# Variants of a minibinder against Bacillus subtilis N-acetyl-alpha-D-glucosaminyl L-malate deacetylase 1

Target sequence: MYNADVLAFGAHSDDVEIGMGGTIAKFVKQEKKVMICDLTEAELSSNGTVSLRKEEAAEAARILGADKRIQLTLPDRGLIMSDQAIRSIVTVIRICRPKAVFMPYKKDRHPDHGNAAALVEEAIFSAGIHKYKDEKSLPAHKVSKVYYYMINGFHQPDFVIDISDTIEAKKQSLNAYKSQFIPSKDSVSTPLTNGYIEIVEAREKLYGKEAGVEYAEGFFSKRMLMLDHDVLGGEQ

Starting binder sequence: GNSPAARAYRRRLRVLDRQIEALRKYARDAGDDDSEEVVRKIKELLAKVREWSRVNAELRAVE

Backbone model:
Amino acid sequence: MYNADVLAFGAHSDDVEIGMGGTIAKFVKQEKKVMICDLTEAELSSNGTVSLRKEEAAEAARILGADKRIQLTLPDRGLIMSDQAIRSIVTVIRICRPKAVFMPYKKDRHPDHGNAAALVEEAIFSAGIHKYKDEKSLPAHKVSKVYYYMINGFHQPDFVIDISDTIEAKKQSLNAYKSQFIPSKDSVSTPLTNGYIEIVEAREKLYGKEAGVEYAEGFFSKRMLMLDHDVLGGEQ
Amino acid sequence: GNSPAARAYRRRLRVLDRQIEALRKYARDAGDDDSEEVVRKIKELLAKVREWSRVNAELRAVE
């Protein structure tokens, strides 16, 4: 068991990097333990192979400094609510024992992103139930903080995290997914091969401007945020 | 700050702010649309925010 600070779920490898790569790199610089879990192998992707995608994902995690990347084998385009899917995700939560869980935001063109969020939310609740049996009979774990990151879209977030010092690590981690973002003569044209990294950068730059920093990543919170100490601007 | 240079920078920032807000609204209203025109507009948004950042740094340097 890892006693992680952060566990970030994605439906497909690259989801986590798109939404929170800068934040992960920032947490790692702060000596926080960050785990990533990809729910599917992205086996229906138009570009690349499962094997190549795993290599790209491992390189991206290394660039960000994530402590471990966990791969589940739930079906791509088959993220449905089922007892087996929930048990698999509960097992990961109980192995990692995270303080905070991040997952995709539900408002997204790709149905897998919303379905992943629904599954992970159900698993978070169940992971805290003492008598709920996961695949490895692990002790219950209550997750304190639940947040959502954006993959696609320009939504107004609940809060942002300054990534000005880690935006380059984010971009490098995305560039590790050459099969997804970098067109070649053998590529199938997809939304990801048409300047998608630049679109993501535009979003983060815009949030940065709105927050008074160079770049920021936007998030949503399941619970209302409590601002105990910084309403008046704690730094002078 | 109220030098002629600072006033010029502030005027430019106001123009950029209006352009950025229009492009931000466009991007939000487009949602997940990834047509060539939407992508072009989002790239324009990035360019405008970068210019805003540069001009803002120049303003801070003279204030």
């Amino acid at each position: 068991m890892y006693n992680a600070d952060v566990l970030a779920f994605g439906a497909h490898s690259d989801d986590v990097e798109i939404g929170m790569g800068g934040t992960i790199a920032k947490f790692v610089k702060q000596e926080k333990k960050v785990m990533i879990c990809d729910l599917t192998e992205a086996e229906l992707s138009s570009n690349g192979t499962v094997s190549l995608r795993k290599e790209e994902a491992a390189e991206a995690a290394r660039i960000l400094g994530a402590d471990k990347r966990i791969q589940l084998t739930l079906p791509d385009r088959g993220l449905i609510m089922s007892d087996q899917a929930i048990r698999s995700i509960v097992t990961v939560i109980r192995i990692c024992r995270p303080k905070a869980v991040f997952m995709p935001y539900k408002k997204d063109r790709h149905p897998d992103h919303g379905n992943a969020a629904a599954l992970v939310e159900e698993a978070i609740f169940s992971a805290g139930i003492h008598k709920y049996k996961d695949e490895k009979s692990l002790p219950a774990h209550k997750v304190s903080k639940v947040y959502y990151y954006m993959i696609n879209g320009f939504h107004q977030p609940d809060f942002v995290i300054d990534i000005s010092d880690t935006i380059e690590a984010k971009k490098q981690s995305l560039n590790a997914y050459k099969s997804q973002f970098i067109p070649s003569k053998d590529s199938v044209s997809t939304p990801l091969t048409n300047g998608y990294i630049e679109i993501v950068e535009a979003r983060e730059k815009l949030y940065g401007k709105e927050a008074g920093v160079e770049y920021a990543e936007g998030f949503f919170s399941k619970r209302m945020l409590m601002l105990d100490h910084d309403v008046l601007g704690g730094e002078q | 700050g109220n030098s002629p240079a600072a006033r010029a920078y502030r005027r430019r920032l106001r123009v950029l702010d209006r352009q950025i807000e229009a492009l931000r609204k466009y991007a939000r209203d487009a949602g997940d649309d990834d047509s060539e025109e939407v992508v072009r507009k989002i790239k324009e948004l990035l360019a405008k925010v970068r210019e805003w950042s540069r001009v803002n740094a120049e303003l801070r340097a003279v204030e």

All structures and mutational effects described here were computed, and none was measured in an experiment.

## K43L and R50K

The double mutation K43L/R50K was predicted to leave stability about the same, so the starting design remained the template, the best design so far and the basis of the next mutant. In the binder's second helix, Leu43 still lay against target Glu198 but lacked the lysine's salt bridge. Lys50 preserved the bridge to target Glu201 and avoided the arginine's close approach to the like-charged target Lys171.

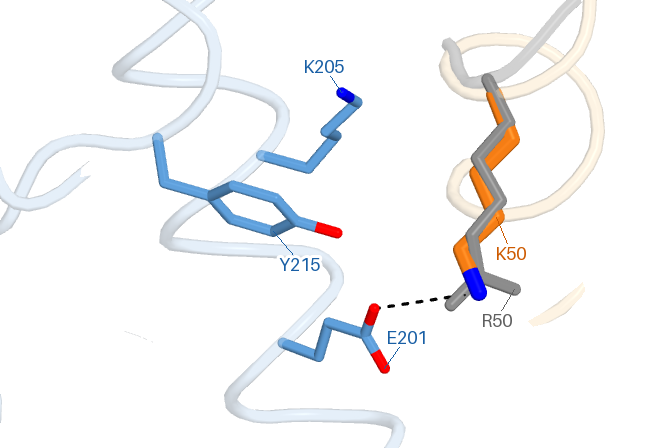
R50K beside target Glu201, Lys205 and Tyr215, with the old side chain in gray, the new one in orange and target residues in blue. Each close-up shows one of several predicted models, with close polar atoms joined by dashes; the text counts only contacts that most of the models share.

## S53K

S53K was predicted to destabilize the complex severely and was dropped. Ser53, in the binder's second helix, had only grazed target Lys205 and Glu214. A long cation might be repelled by Lys205, but the mutant could not be placed reliably on the target, leaving the cause uncertain.

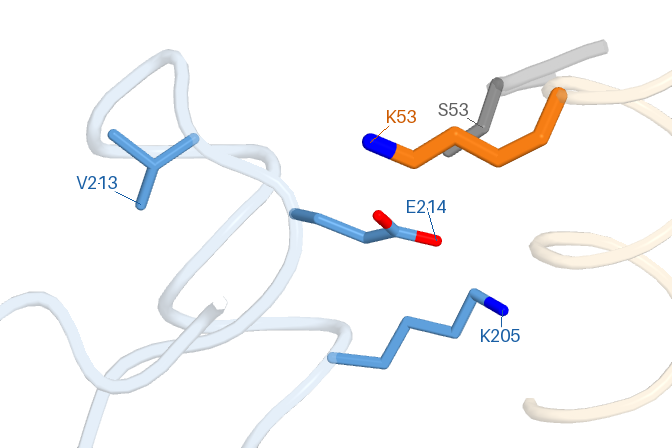
S53K with target Lys205, Val213 and Glu214.

## D34Y

D34Y was expected to enhance affinity greatly, and this mutant became the template. In the loop between the binder's helices, Asp34 had rested against target Pro191. Tyr34 instead hydrogen-bonded to the backbone of target Gly153 and packed against target Tyr196 and Ile199. It probably anchored the loop by covering nonpolar surface while also satisfying a polar partner.

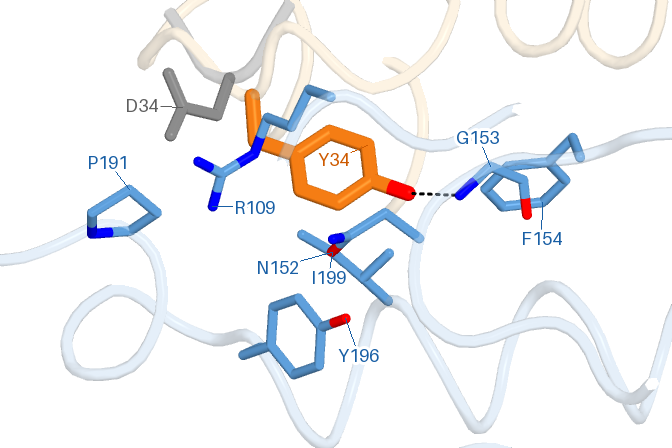
D34Y with target Gly153, Pro191, Tyr196 and Ile199.

## V49L and R50K

Together, V49L and R50K were predicted to stabilize the complex, and both were carried forward. In the second helix, Leu49 retained valine's contacts with target Lys205 and Lys209 and also reached target Leu206. Lys50 again paired with target Glu201 while staying clear of Lys171, and binder Asp32 lost a backbone hydrogen bond to target Arg109. The added hydrophobic packing is a plausible source of the gain, although neither mutation was tested alone.

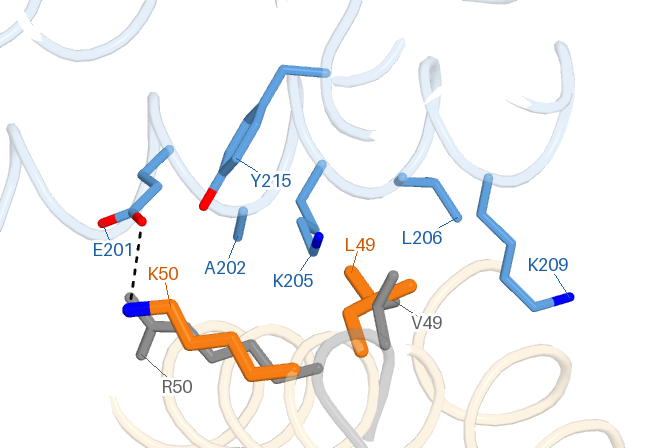
V49L and R50K with target Glu201, Lys205, Leu206 and Lys209.

## K43L

On its own, K43L made no appreciable difference to predicted affinity and was not kept. Leucine gave up the salt bridge to target Glu198 but still touched that residue, while binder Lys50 gained contact with target Lys205. The bridge apparently contributed little, as is common for ion pairs that compete with water.

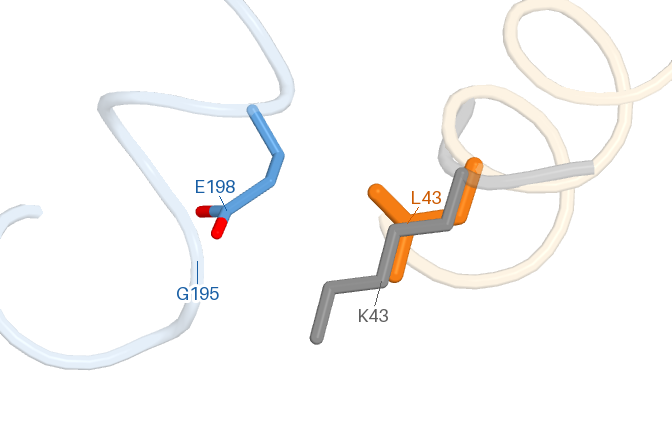
K43L with target Gly195 and Glu198.

## Y34W and L46R

Combining Y34W with L46R was expected to reduce affinity sharply, so the template stood. Trp34 spread across target Asn152, Gly153, Phe154, Tyr196 and Ile199 but lacked tyrosine's hydrogen bond to Gly153. In the second helix, Leu46 had packed against target Glu198, Glu201 and Ala202. Arg46 formed salt bridges with both glutamates, while binder Lys43 and Lys50 lost theirs. Either mutation, or both, could account for the decline.

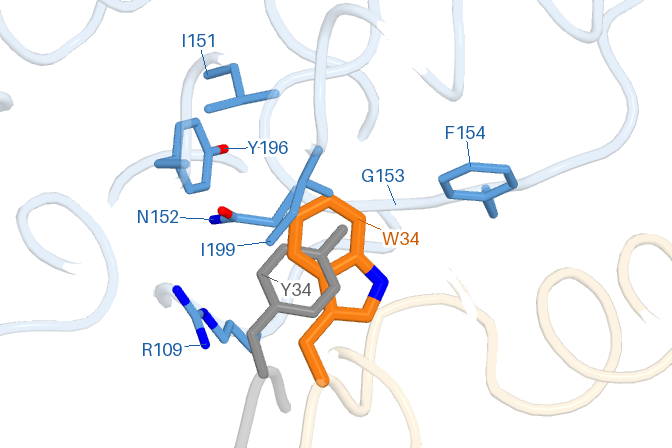
Y34W with target Asn152, Gly153, Phe154, Tyr196 and Ile199.

## Y34E

A slight destabilization was predicted for Y34E, and tyrosine was retained. Glu34 lost the hydrogen bond to target Gly153 and the contact with Ile199. It still reached target Tyr196, however, and added contact with Pro191 and a salt bridge to Arg109, which may have made up much of the loss.

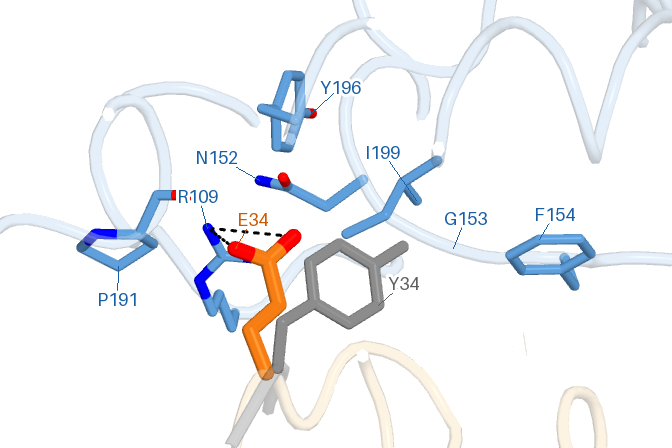
Y34E with target Arg109, Gly153, Pro191, Tyr196 and Ile199.

## D32R

The loop mutation D32R was predicted to destabilize the complex and was set aside. Binder Asp32 had touched target Arg109 and Asn152 and hydrogen-bonded to the Arg109 backbone, but sat near the like-charged target Asp108. Arg32 lay against Asp108 and Arg109, bonded to the latter through its own backbone, and lost Asn152. Placing a bulky cation beside Arg109 may have exchanged one repulsion for another.

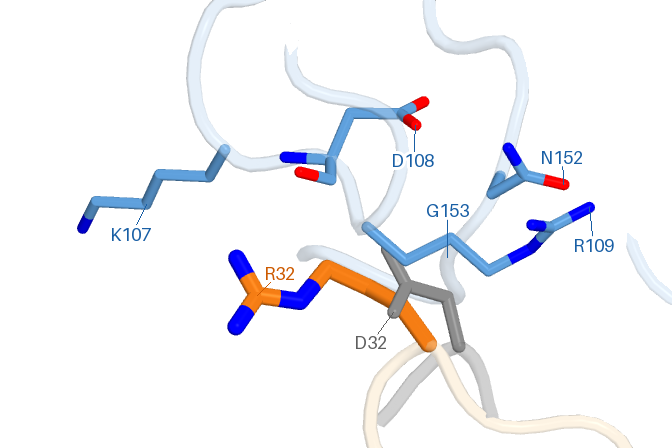
D32R with target Asp108, Arg109 and Asn152.

## D32G

D32G was expected to enhance affinity and entered the template. Gly32 only brushed target Arg109, Asn152 and Gly153, giving up aspartate's hydrogen bond along with its unfavorable proximity to target Asp108. Taken with the arginine result, this suggests that a charged side chain fits poorly beside the mixed charges of Asp108 and Arg109. Glycine's backbone freedom may also have eased the loop.

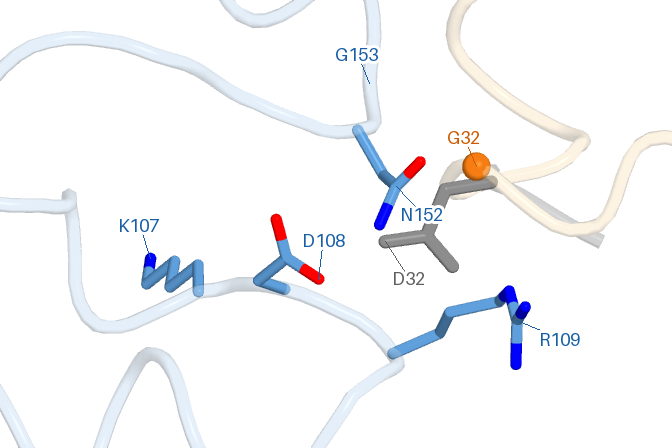
D32G with target Asp108, Arg109, Asn152 and Gly153.

## A27L

Reduced affinity was predicted for A27L, in the binder's first helix, and alanine stayed. Both side chains packed against target Phe154. Elsewhere, binder Asp33 gained a salt bridge to target Arg109, and binder Lys43 lost its packing against target Glu198. These contacts do not clearly explain the result.

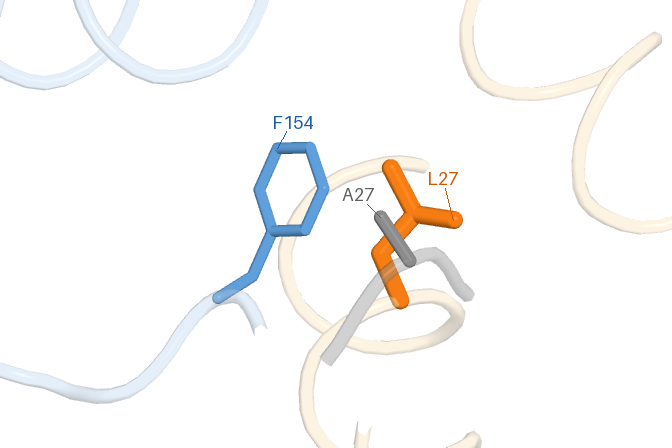
A27L with target Phe154.

## Y34L

Y34L was predicted to destabilize the complex greatly and was discarded. In the template, Tyr34 had bonded to the backbone of target Gly153 and nestled against Phe154, Tyr196 and Ile199. The mutant's modelled arrangement was too uncertain to assign contacts. Since even glutamate had fared only slightly worse than tyrosine, this site seems to reward reach and a polar end, and hydrophobicity alone appears insufficient.

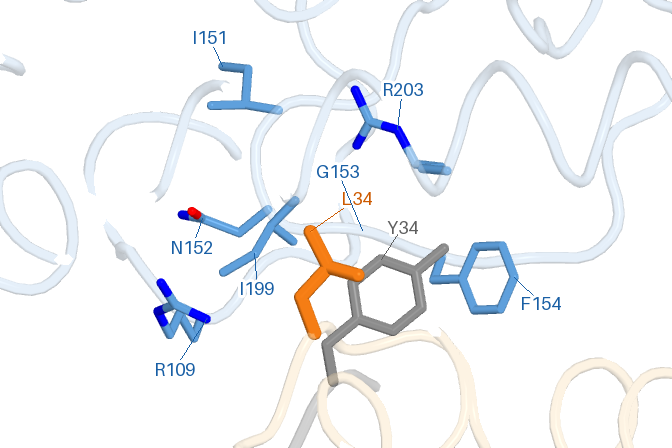
Y34L, with the old binder laid onto the new pose, near target Gly153, Phe154 and Ile199.

## L46K

L46K was expected to reduce affinity and was not adopted. Leu46 had packed against target Glu201 and Ala202. Lys46 kept those contacts and formed salt bridges to target Glu198 and Glu201, but binder Lys43 and Lys50 lost theirs, as in the Arg46 mutant. The new cation probably just took over its neighbors' partners, at the cost of a nonpolar side chain over Ala202.

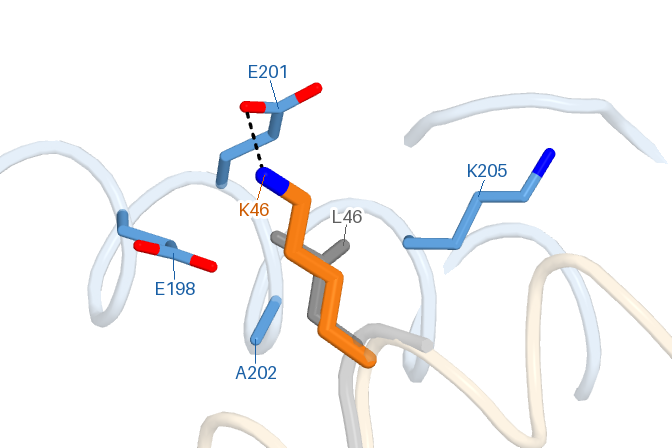
L46K with target Glu198, Glu201 and Ala202.

## K43H

With K43H, predicted stability was essentially unchanged, and the template was kept. His43 replaced the salt bridge to target Glu198 with a hydrogen bond to the backbone of target Gly195, and touched both residues. Binder Asp33 also gained a bridge to target Arg109. The exchanges appeared to balance out.

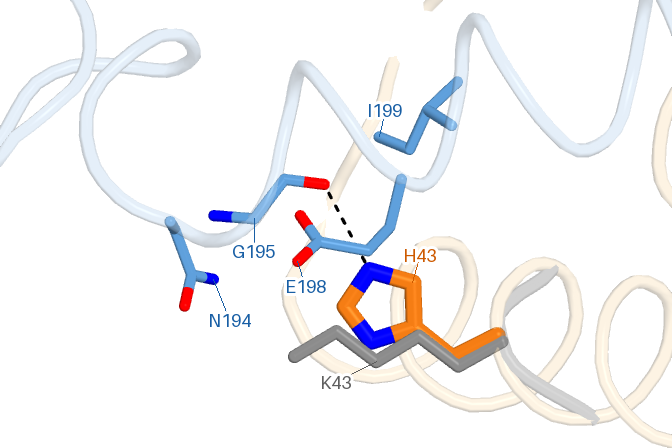
K43H with target Gly195 and Glu198.

## G31E

G31E was predicted neither to stabilize nor to destabilize the complex and was left out. Glycine and glutamate alike made only glancing contact with target Arg109 from this loop position, so the added charge found no salt bridge.

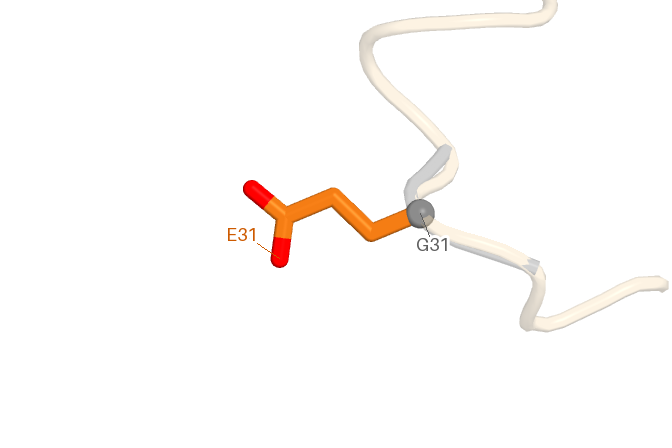
G31E, with no target residue close enough to be drawn.

## K50Y

Expected affinity held about level with K50Y, and lysine remained. Tyr50 traded the salt bridge to target Glu201 for hydrogen bonds to target Glu201 and Tyr215 and packing against Lys205. The two ways of engaging this patch seemed to be of similar value.

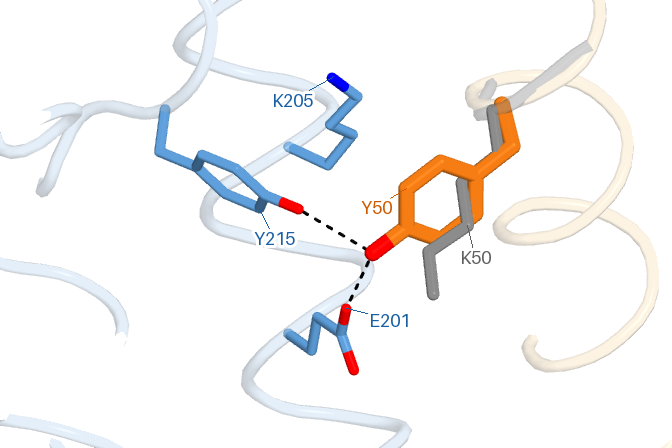
K50Y with target Glu201, Lys205 and Tyr215.

## K43L on the Gly32 template

Repeated on the template carrying Gly32, K43L again had a negligible predicted effect on stability and was not retained. The salt bridge to target Glu198 disappeared, while Leu43 stayed against that residue and binder Leu46 gained contact with it. A positive charge at position 43 once more looked dispensable.

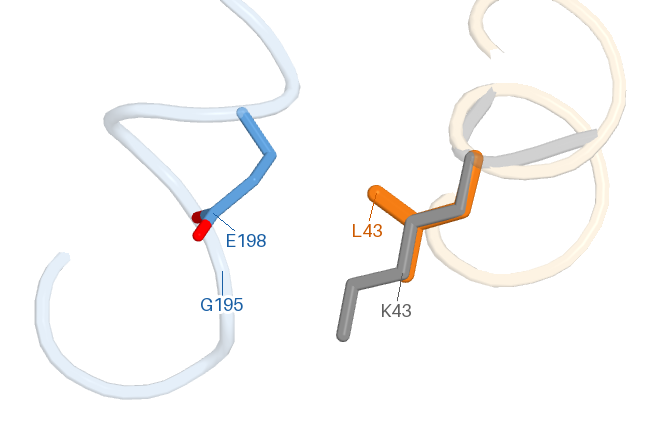
K43L with target Gly195 and Glu198.

## A27W

A27W was expected to leave affinity much as it was, and the template did not change. Whereas alanine touched only target Phe154, Trp27 also reached Ile199, Ala202 and Arg203. However, binder Ile42 lost contact with Phe154, and the hydrogen bond from binder Tyr34 moved from the backbone of target Gly153 to that of Asn152. Disturbing these neighbors may have offset the extra packing.

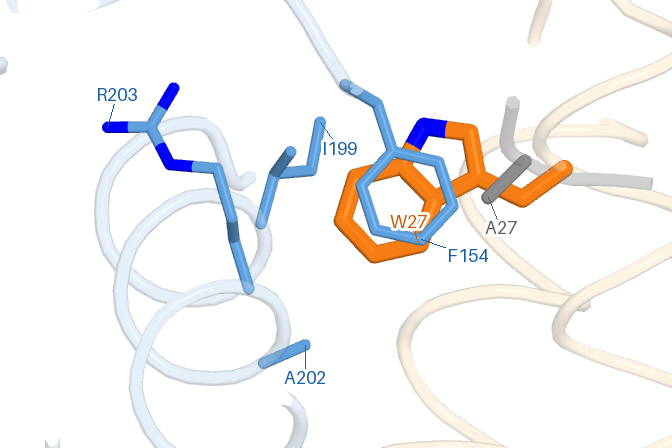
A27W with target Phe154, Ile199, Ala202 and Arg203.

## D32G, D34Y, V49L and R50K combined

The best design overall carried these four mutations. It was predicted to form a far more stable complex than the starting design, and its interface was modelled with confidence.

Final binder sequence: GNSPAARAYRRRLRVLDRQIEALRKYARDAGGDYSEEVVRKIKELLAKLKEWSRVNAELRAVE

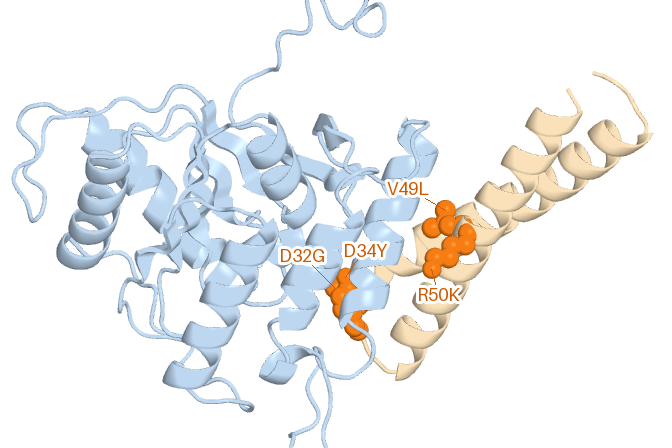
The whole final complex, with the target in pale blue, the binder in pale orange and side chains that differ from the start as orange spheres.

Against this target, the predictions favor tyrosine at binder position 34, where it covers target Phe154, Tyr196 and Ile199 and hydrogen-bonds to the Gly153 backbone. They also favor a nonpolar stripe along the binder's second helix, with Ile42 on target Phe154 and Ile199, Leu46 on Ala202, and Leu49 reaching Leu206. Binder Asp17 and Arg24 form salt bridges to target Lys209 and Glu210, and binder Ile20 and Trp52 lie against Lys209, although these four residues and Ile42 were never varied.

Glycine is preferred at binder position 32, and alanine suffices at 27, while positions 31, 43 and 50 tolerated the alternatives tried. The predictions argue against leucine or aspartate at 34, aspartate or arginine at 32, leucine at 27, lysine at 53, and a cation at 46 that competes for target glutamates already paired with its neighbors.